The surface this binder covers is made largely of loops on a PLAT domain-containing protein, together with neighbouring strand residues and a little helix. It mixes aromatic, aliphatic and charged side chains with exposed backbone. The binder is a nanobody, and numbering runs sequentially along each chain rather than following an antibody scheme.

Target: MAIEWSTHVNTDFYGQDGDYKDNTEKVEFKSGREIEYLKNSLPKKKHTVNLWLKDTGTAKVDGKTEFQHFLDWYETTAKSGTVPCNLTDIITGSGTKQYKVKVTGWTGLRHKEVSLELTEA

Starting nanobody: EVQLVESGGGLVQAGESLRLSCAASGSISDARVVGWYRQPPGKQREGVAAILDDGYPKYAESVKGRFAISKANAKNTVYLQMNSLRPEDTAVYYCKVNRDRKFYWGQGTQVTVSS

Predicted complex (target, then binder):
């Protein structure tokens, strides 16, 4: 069952799009019909995005910064990226899609730029 | 719902400058990231520039040193200053804003750079 994003953490993903490979293949039958049945047996699309999180002592909620809330949610609720999460479709900007969220790193001190891979589930 | 209106596009010669504006129907001061994207003819939309809520800008490598992004929170407007334009900068330029766990695109403004 998909989980929800933390209510304490923004979802303002950013980054340069267009580095995704389409991992779907089309099979054309002799009749000219085309079926994407192999799509379900292939790796899902990955999206590399960034998230900008506050990590200053002046912006705590329930004793944690936004970055600390994110890490807690990621480790405990998202099971370090093994559980799909409901998010707005990051390509279309509308509707809900499920993504596994994987942290690949972060930089920064008072703010963290967190690098994520969002894999379509 | 947030409405975004881009303006400032047009036809220019290589080496000239344009300034694009993106007016938002609501406040953008809370947005962690506001960005500009472009779609060249026959190609996928690609990121150009973004501005973080602390004012720090991010740029695609192809535009670093030529483009500058800025934000005027009091006017709910994001700008893209485009200098030293090249024919490969020809595209429809879009702004993007995230709000209420959704994101919104403007309708775009055409930039055409002739050689």
């Amino acid at each position: 069952m998909a989980i929800e994003w933390s209510t304490h953490v923004n979802t303002d993903f950013y980054g340069q799009d267009g580095d995704y490979k389409d991992n779907t293949e089309k099979v054309e039958f002799k009749s000219g019909r085309e079926i994407e049945y192999l799509k379900n047996s292939l790796p899902k699309k990955k999206h590399t995005v960034n998230l900008w999180l506050k990590d200053t002592g002046t912006a705590k909620v329930d004793g944690k910064t936004e970055f600390q809330h994110f890490l807690d949610w990621y480790e405990t609720t998202a099971k370090s990226g093994t559980v799909p999460c409901n998010l707005t479709d990051i390509i279309t900007g509308s509707g809900t899609k499920q993504y596994k969220v994987k942290v690949t790193g972060w930089t920064g001190l008072r703010h963290k730029e967190v690098s994520l891979e969002l894999t379509e589930a | 719902e947030v409405q975004l209106v881009e303006s400032g596009g047009g036809l220019v010669q290589a080496g000239e400058s344009l300034r694009l504006s993106c007016a938002a129907s609501g406040s953008i001061s809370d947005a962690r990231v506001v960005g500009w994207y472009r779609q060249p003819p026959g190609k996928q939309r690609e990121g150009v520039a973004a501005i973080l809520d602390d004012g720090y800008p991010k740029y695609a490598e192809s535009v670093k040193g030529r483009f500058a992004i800025s934000k005027a929170n009091a006017k709910n407007t994001v700008y893209l200053q485009m200098n030293s334009l090249r024919p490969e900068d020809t595209a429809v330029y879009y702004c993007k804003v995230n709000r209420d766990r959704k994101f919104y695109w403007g309708q775009g403004t055409q930039v055409t750079v002739s050689s």

All structures and binding changes here are computed, and none is confirmed by measurement. Each variant is compared with the parent sequence, meaning the best design so far. Substitutions are always in the binder.

We begin with V33N in CDR1 and L52F, D53Q and Y56V in CDR2. V33 rests against target Y14, L52 against target W52, D53 grazes target K54, and Y56 has no lasting contact. When these are applied, binding is predicted to strengthen, and this variant becomes the parent sequence. The pose shifts: N33 hydrogen-bonds to the backbone of target D12, and F52 contacts both target Y14 and W52, while Q53 and V56 contribute little directly. A phenyl ring plausibly spans the two aromatics better than leucine, though no substitution can be credited alone.

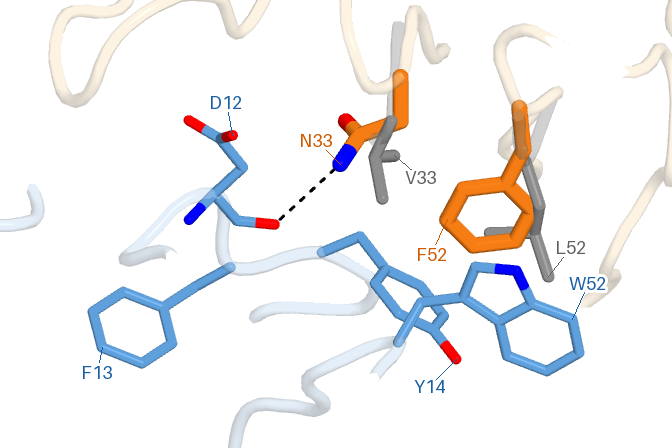
V33N and L52F near target D12, F13, Y14 and W52, with old side chains gray, new ones orange and target residues blue. Dashes in these pictures mark polar contacts in a single prediction; the text counts only contacts that most of the models share.

Next come A50V, F52I, R99K and F103N. A50 and F52 lie against target Y14, with F52 also on target W52. In CDR3, R99 brushes target D12 and F103 covers the target's I90–G93 loop. For the binder carrying these, predicted association is strongly disfavored relative to the parent. No reliable binding mode emerges, so we can only suspect the removal of both phenyl rings.

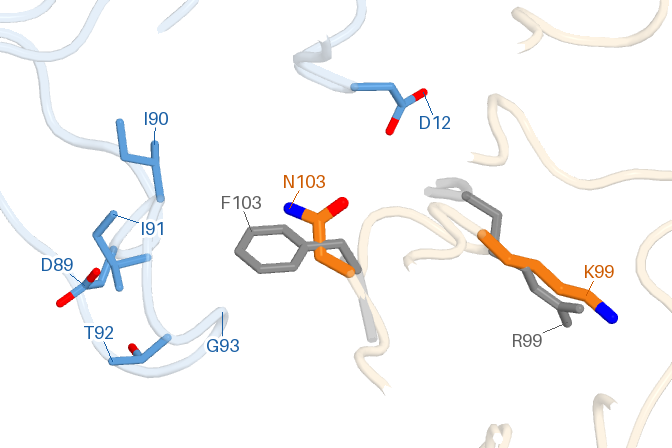
F103N and R99K overlaid on the parent's pose, near target D12 and D89–G93.

K96Y replaces a CDR3 lysine that only skims target F13. The predicted verdict is much worse binding, with no dependable pose. So light a contact does not explain this; the lysine may help support the shape of CDR3.

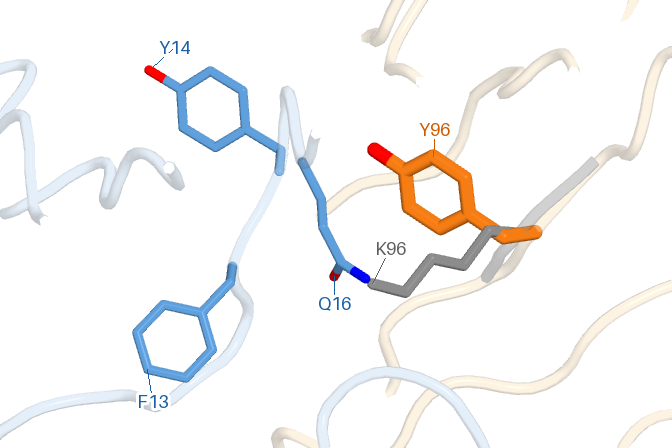
K96Y overlaid on the parent's pose, near target F13, Y14 and Q16.

Now consider Q53D, V56Q and K102R. Q53 has no regular partner, V56 grazes target W52, and K102 grazes target D12. The thing to know about this set is that it is predicted to strengthen the interaction, so it is carried forward. D53, the starting residue restored, now hydrogen-bonds to target W52 and forms a salt bridge with target K54. Q56 and R102 make only light contacts. Charge pairing is the likeliest gain, although the same aspartate lacked that bridge at the start, so its surroundings seem to matter.

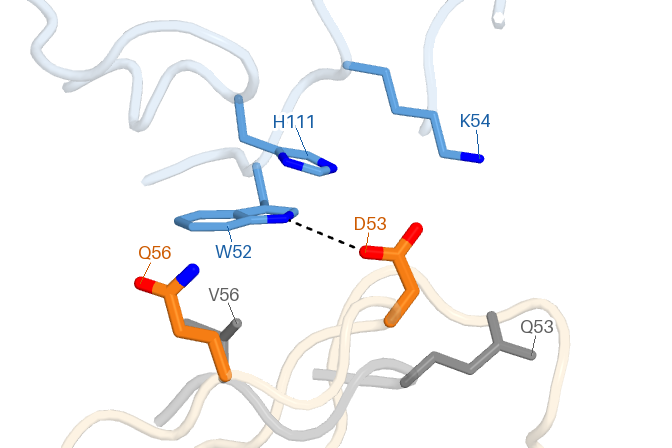
Q53D and V56Q near target W52, K54 and H111.

The following variant combines F52L, R101P and R102H. F52 sits on target Y14 and W52, R101 hydrogen-bonds to the backbone of target S6 and V9 and through its own backbone to target T88, and R102 brushes target T88, G93 and S94. If these are introduced, binding is expected to weaken sharply. The complex has no well-defined arrangement. Proline lacks both arginine's reach and a backbone NH, making it a reasonable suspect alongside the lost ring at position 52.

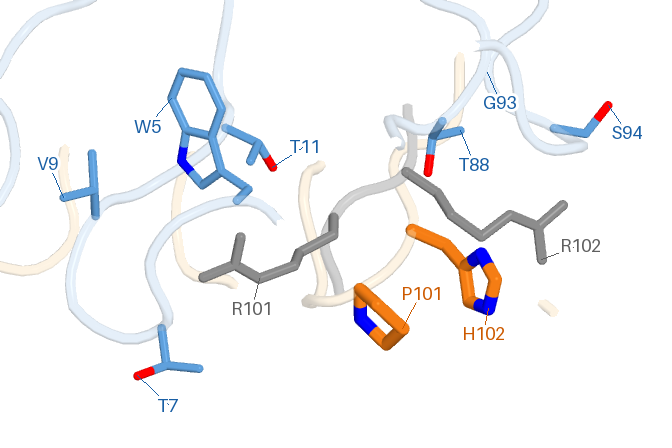
R101P and R102H near target W5, T7, V9, T11, T88, G93 and S94.

P57T alters a CDR2 residue with no consistent target contact. When it is applied, modelled binding strengthens, and the variant becomes the parent sequence. T57 also stays clear of the target, but binder D54 gains a hydrogen bond to target H111, while binder R32 loses its packing against target W52. The effect looks indirect: releasing proline's backbone constraint may let CDR2 settle differently.

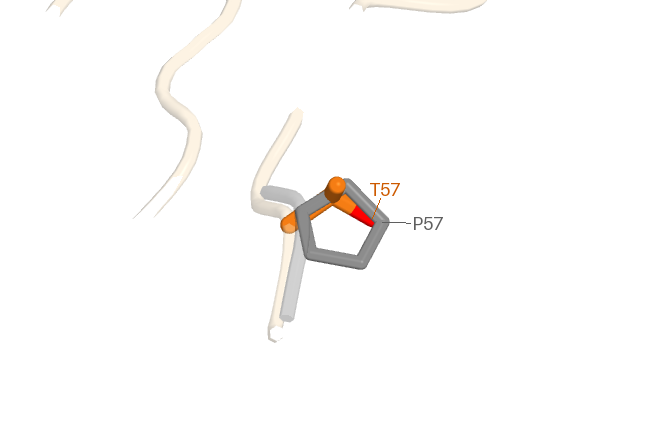
P57T, with no target residue close enough to be drawn.

Take N33F, K58R, K96L and R101S together. N33 bonds to the backbone of target D12 and touches target Y14, while K58 lies along Y14 and pairs with target E113. K96 skims target F13, and R101 engages target S6, V9, T11 and T88. For this binder, computed association is far less favorable than the parent's, and no convincing pose appears. Phenylalanine cannot supply asparagine's side-chain hydrogen bond and serine is much shorter than arginine, so several losses may add up.

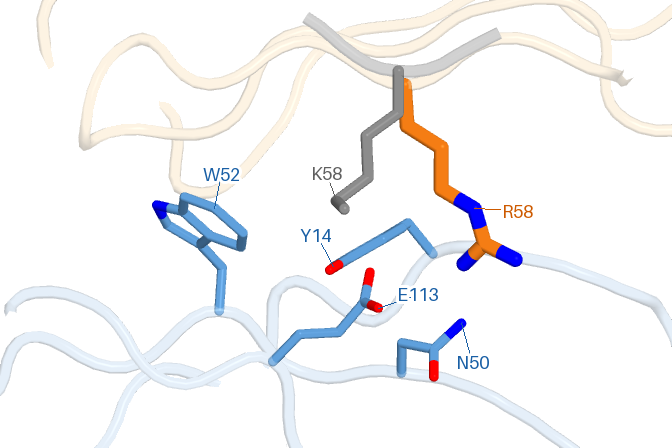
K58R overlaid on the parent's pose, near target Y14, N50, W52 and E113.

Another variant carries N33D, D53M and K58R. The original residues engage, respectively, target D12 and Y14, target W52 and K54, and target Y14 and E113. The predicted verdict is a large loss of binding, without a settled pose. D33 would put negative charge near target D12, and methionine cannot form a salt bridge with target K54. K58R keeps its charge, and its own effect cannot be separated out.

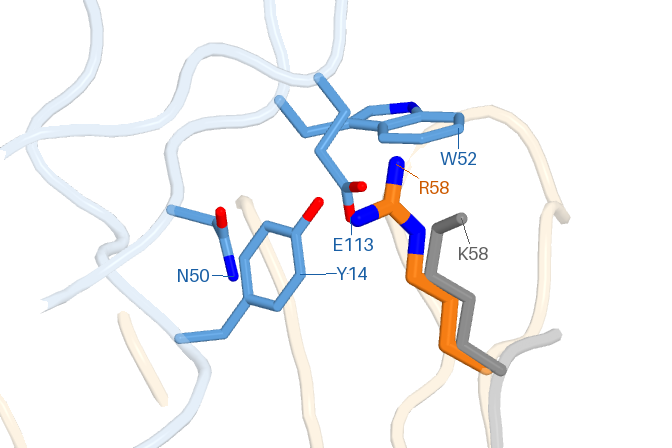
K58R laid onto the parent's pose, beside target Y14, N50, W52 and E113.

N98Y enlarges a CDR3 residue that rests against target D12. What to know here is that the interaction is predicted to weaken greatly. Y98 does hydrogen-bond to target T11 and pack against T11 and D12, and binder R32 and N33 gain hydrogen bonds too. However, binder R101 loses its bonds to the backbone of target S6 and V9, and binder D53 its bond to target W52. The ring may displace more valuable interactions, a reminder that new contacts need not mean a better design.

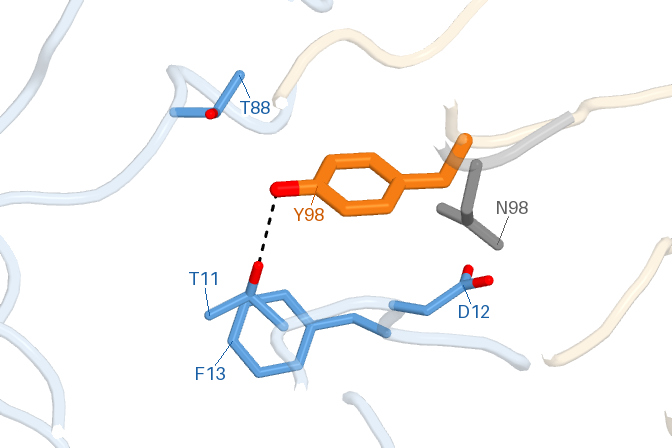
N98Y near target T11, D12, F13 and T88.

R32E, F52I, N98W and R102Y arrive together. R32 contacts target N10, D12 and K54 and forms a salt bridge with target E66. F52 lies on target Y14 and W52, N98 on target D12, and R102 lightly on target T88, G93 and S94. If these are introduced, predicted binding drops steeply, and the binder finds no credible placement. Reversing the charge beside target D12 and E66 probably causes repulsion, though the other substitutions could matter as much.

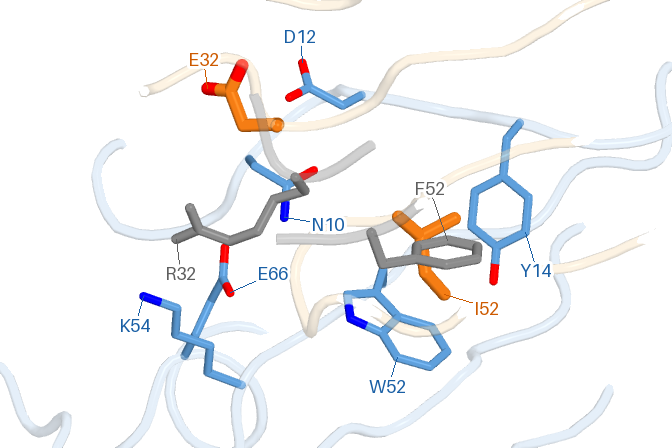
R32E and F52I overlaid on the parent's pose, near target N10, D12, Y14, W52, K54 and E66.

F103A trims a residue that packs against target I90, T92 and G93 and shares a backbone hydrogen bond with G93. When it is applied, the modelled association becomes much weaker. A103 merely grazes T92 and G93, and the backbone bond is gone. Binder R45 gains a bond to the backbone of target I91, but binder R32 and D54 lose bonds to target D12 and H111. The ring seems to steady the interface well beyond its own patch.

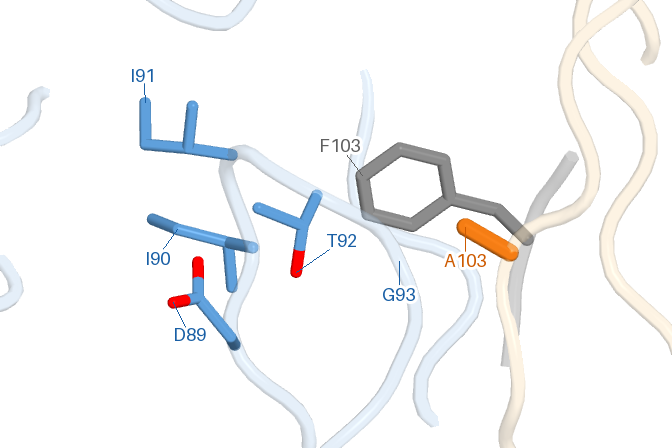
F103A near target D89, I90, I91, T92 and G93.

We turn to N98E, R101Y and F103Y, at positions facing target D12, target S6, V9, T11 and T88, and the target's I90–G93 loop, respectively. For the binder carrying them, predicted association falls far below the parent's. With no trustworthy pose, plausible causes include an acid beside target D12 and the loss of arginine's hydrogen bonds. Whether tyrosine alone would be tolerated at position 103 remains open.

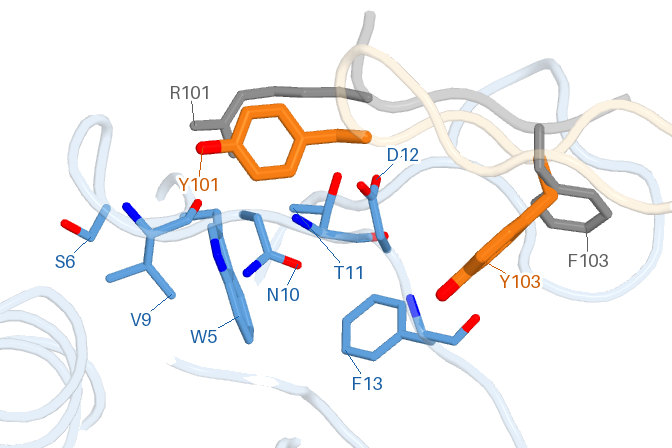
R101Y and F103Y overlaid on the parent's pose, near target W5, S6 and V9–F13.

F103L puts an aliphatic side chain in place of the ring that covers target I90, T92 and G93. The computed verdict is greatly worsened binding, with no reliable pose. Read alongside F103A, this suggests that hydrophobicity is not enough and that the loop needs phenylalanine's size and flat face.

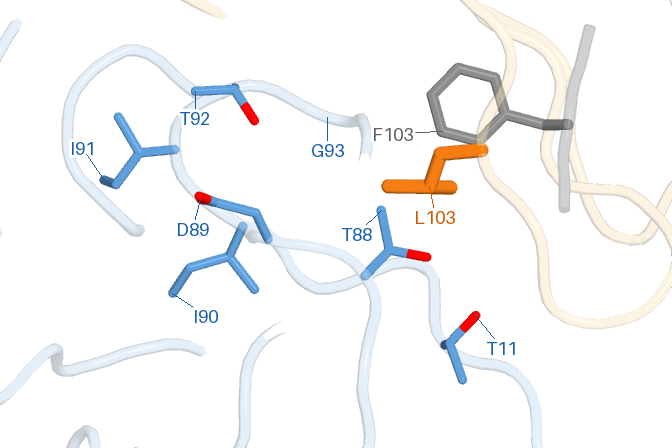
F103L near target T11 and T88–G93.

In the set D54P, K96R and R102V, binder D54 touches and hydrogen-bonds to target H111, K96 skims target F13, and R102 brushes target T88, G93 and S94. The point to retain is that these are predicted to weaken the interaction severely. No clear binding mode is found. Proline would remove the carboxylate and could distort CDR2, but the other two substitutions may contribute.

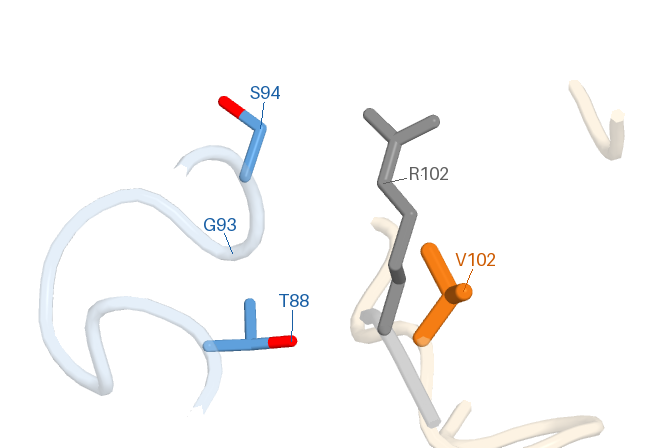
R102V overlaid on the parent's pose, near target T88, G93 and S94.

F52S, D53N, N98D and F103N change the residues on target Y14 and W52, target W52 and K54, target D12, and the target's I90–G93 loop, respectively. If they are introduced, binding is expected to be far weaker, and the pose is left uncertain. Two rings and a salt bridge are given up while an acid is placed by target D12, so any of these could be responsible.

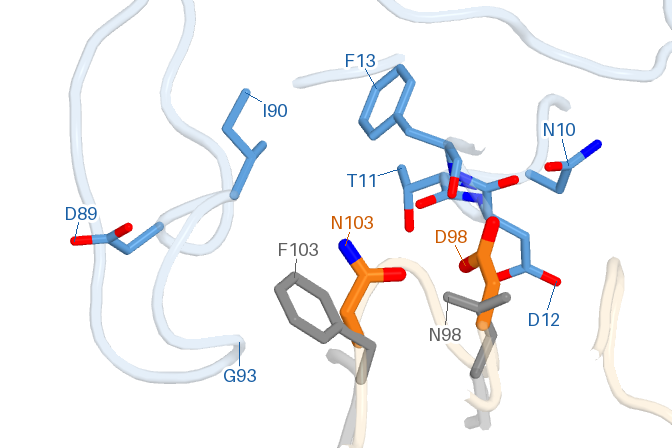
F103N and N98D overlaid on the parent's pose, near target N10–F13, D89, I90 and G93.

Consider K58D, N98T, R101D and R102Y. K58 meets target Y14 and E113, N98 meets target D12, R101 engages target S6, V9, T11 and T88, and R102 lightly touches target T88, G93 and S94. When these are applied, predicted binding weakens greatly, with no dependable pose. D58 would probably repel target E113, and D101 could not donate arginine's side-chain hydrogen bonds.

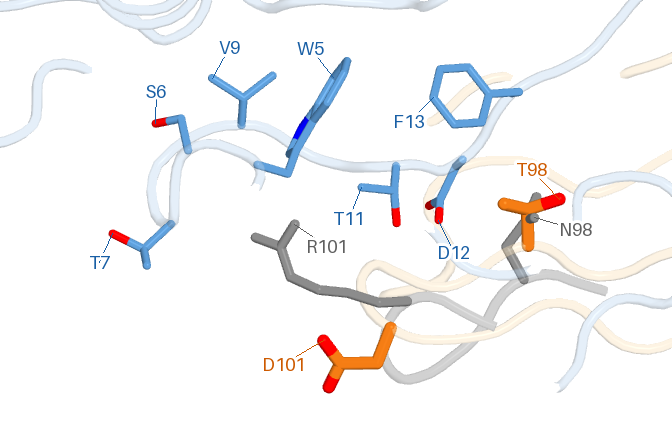
R101D and N98T overlaid on the parent's pose, near target W5–T7, V9 and T11–F13.

The best design overall is the parent sequence established by P57T. It differs from the start by V33N, L52F, Y56Q, P57T and K102R and is predicted to bind far better, although its modelled interface is only moderately certain.

Final nanobody: EVQLVESGGGLVQAGESLRLSCAASGSISDARNVGWYRQPPGKQREGVAAIFDDGQTKYAESVKGRFAISKANAKNTVYLQMNSLRPEDTAVYYCKVNRDRRFYWGQGTQVTVSS

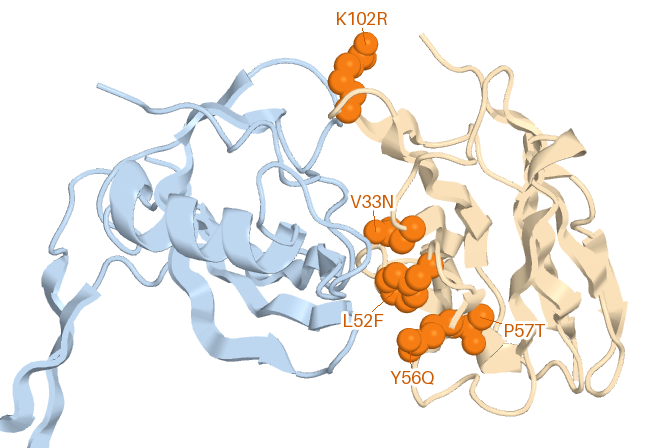
The final complex, with the target pale blue, the binder pale orange and side chains that differ from the start as orange spheres.

For this target, the predictions favor two phenylalanines in the binder: F103 on the target's I90–G93 loop, which has the most direct support, and F52 across target Y14 and W52. Around them they favor complementary charges, with binder R32 facing target E66, D53 facing K54, and K58 facing E113. Hydrogen bonds complete the interface, from binder N33 to the backbone of target D12, R101 to the backbone of target S6 and V9, and D54 to target H111. Evidence for these positions other than 103 comes from modelled contacts and grouped substitutions, so hold it more loosely.

The predictions also favor a compact, neutral asparagine at binder position 98, threonine over proline at 57, and keeping K96 despite its slight contact. They argue against shrinking F103, against tyrosine at 96 or 98 and, more tentatively, against new acids near target D12, E66 or E113.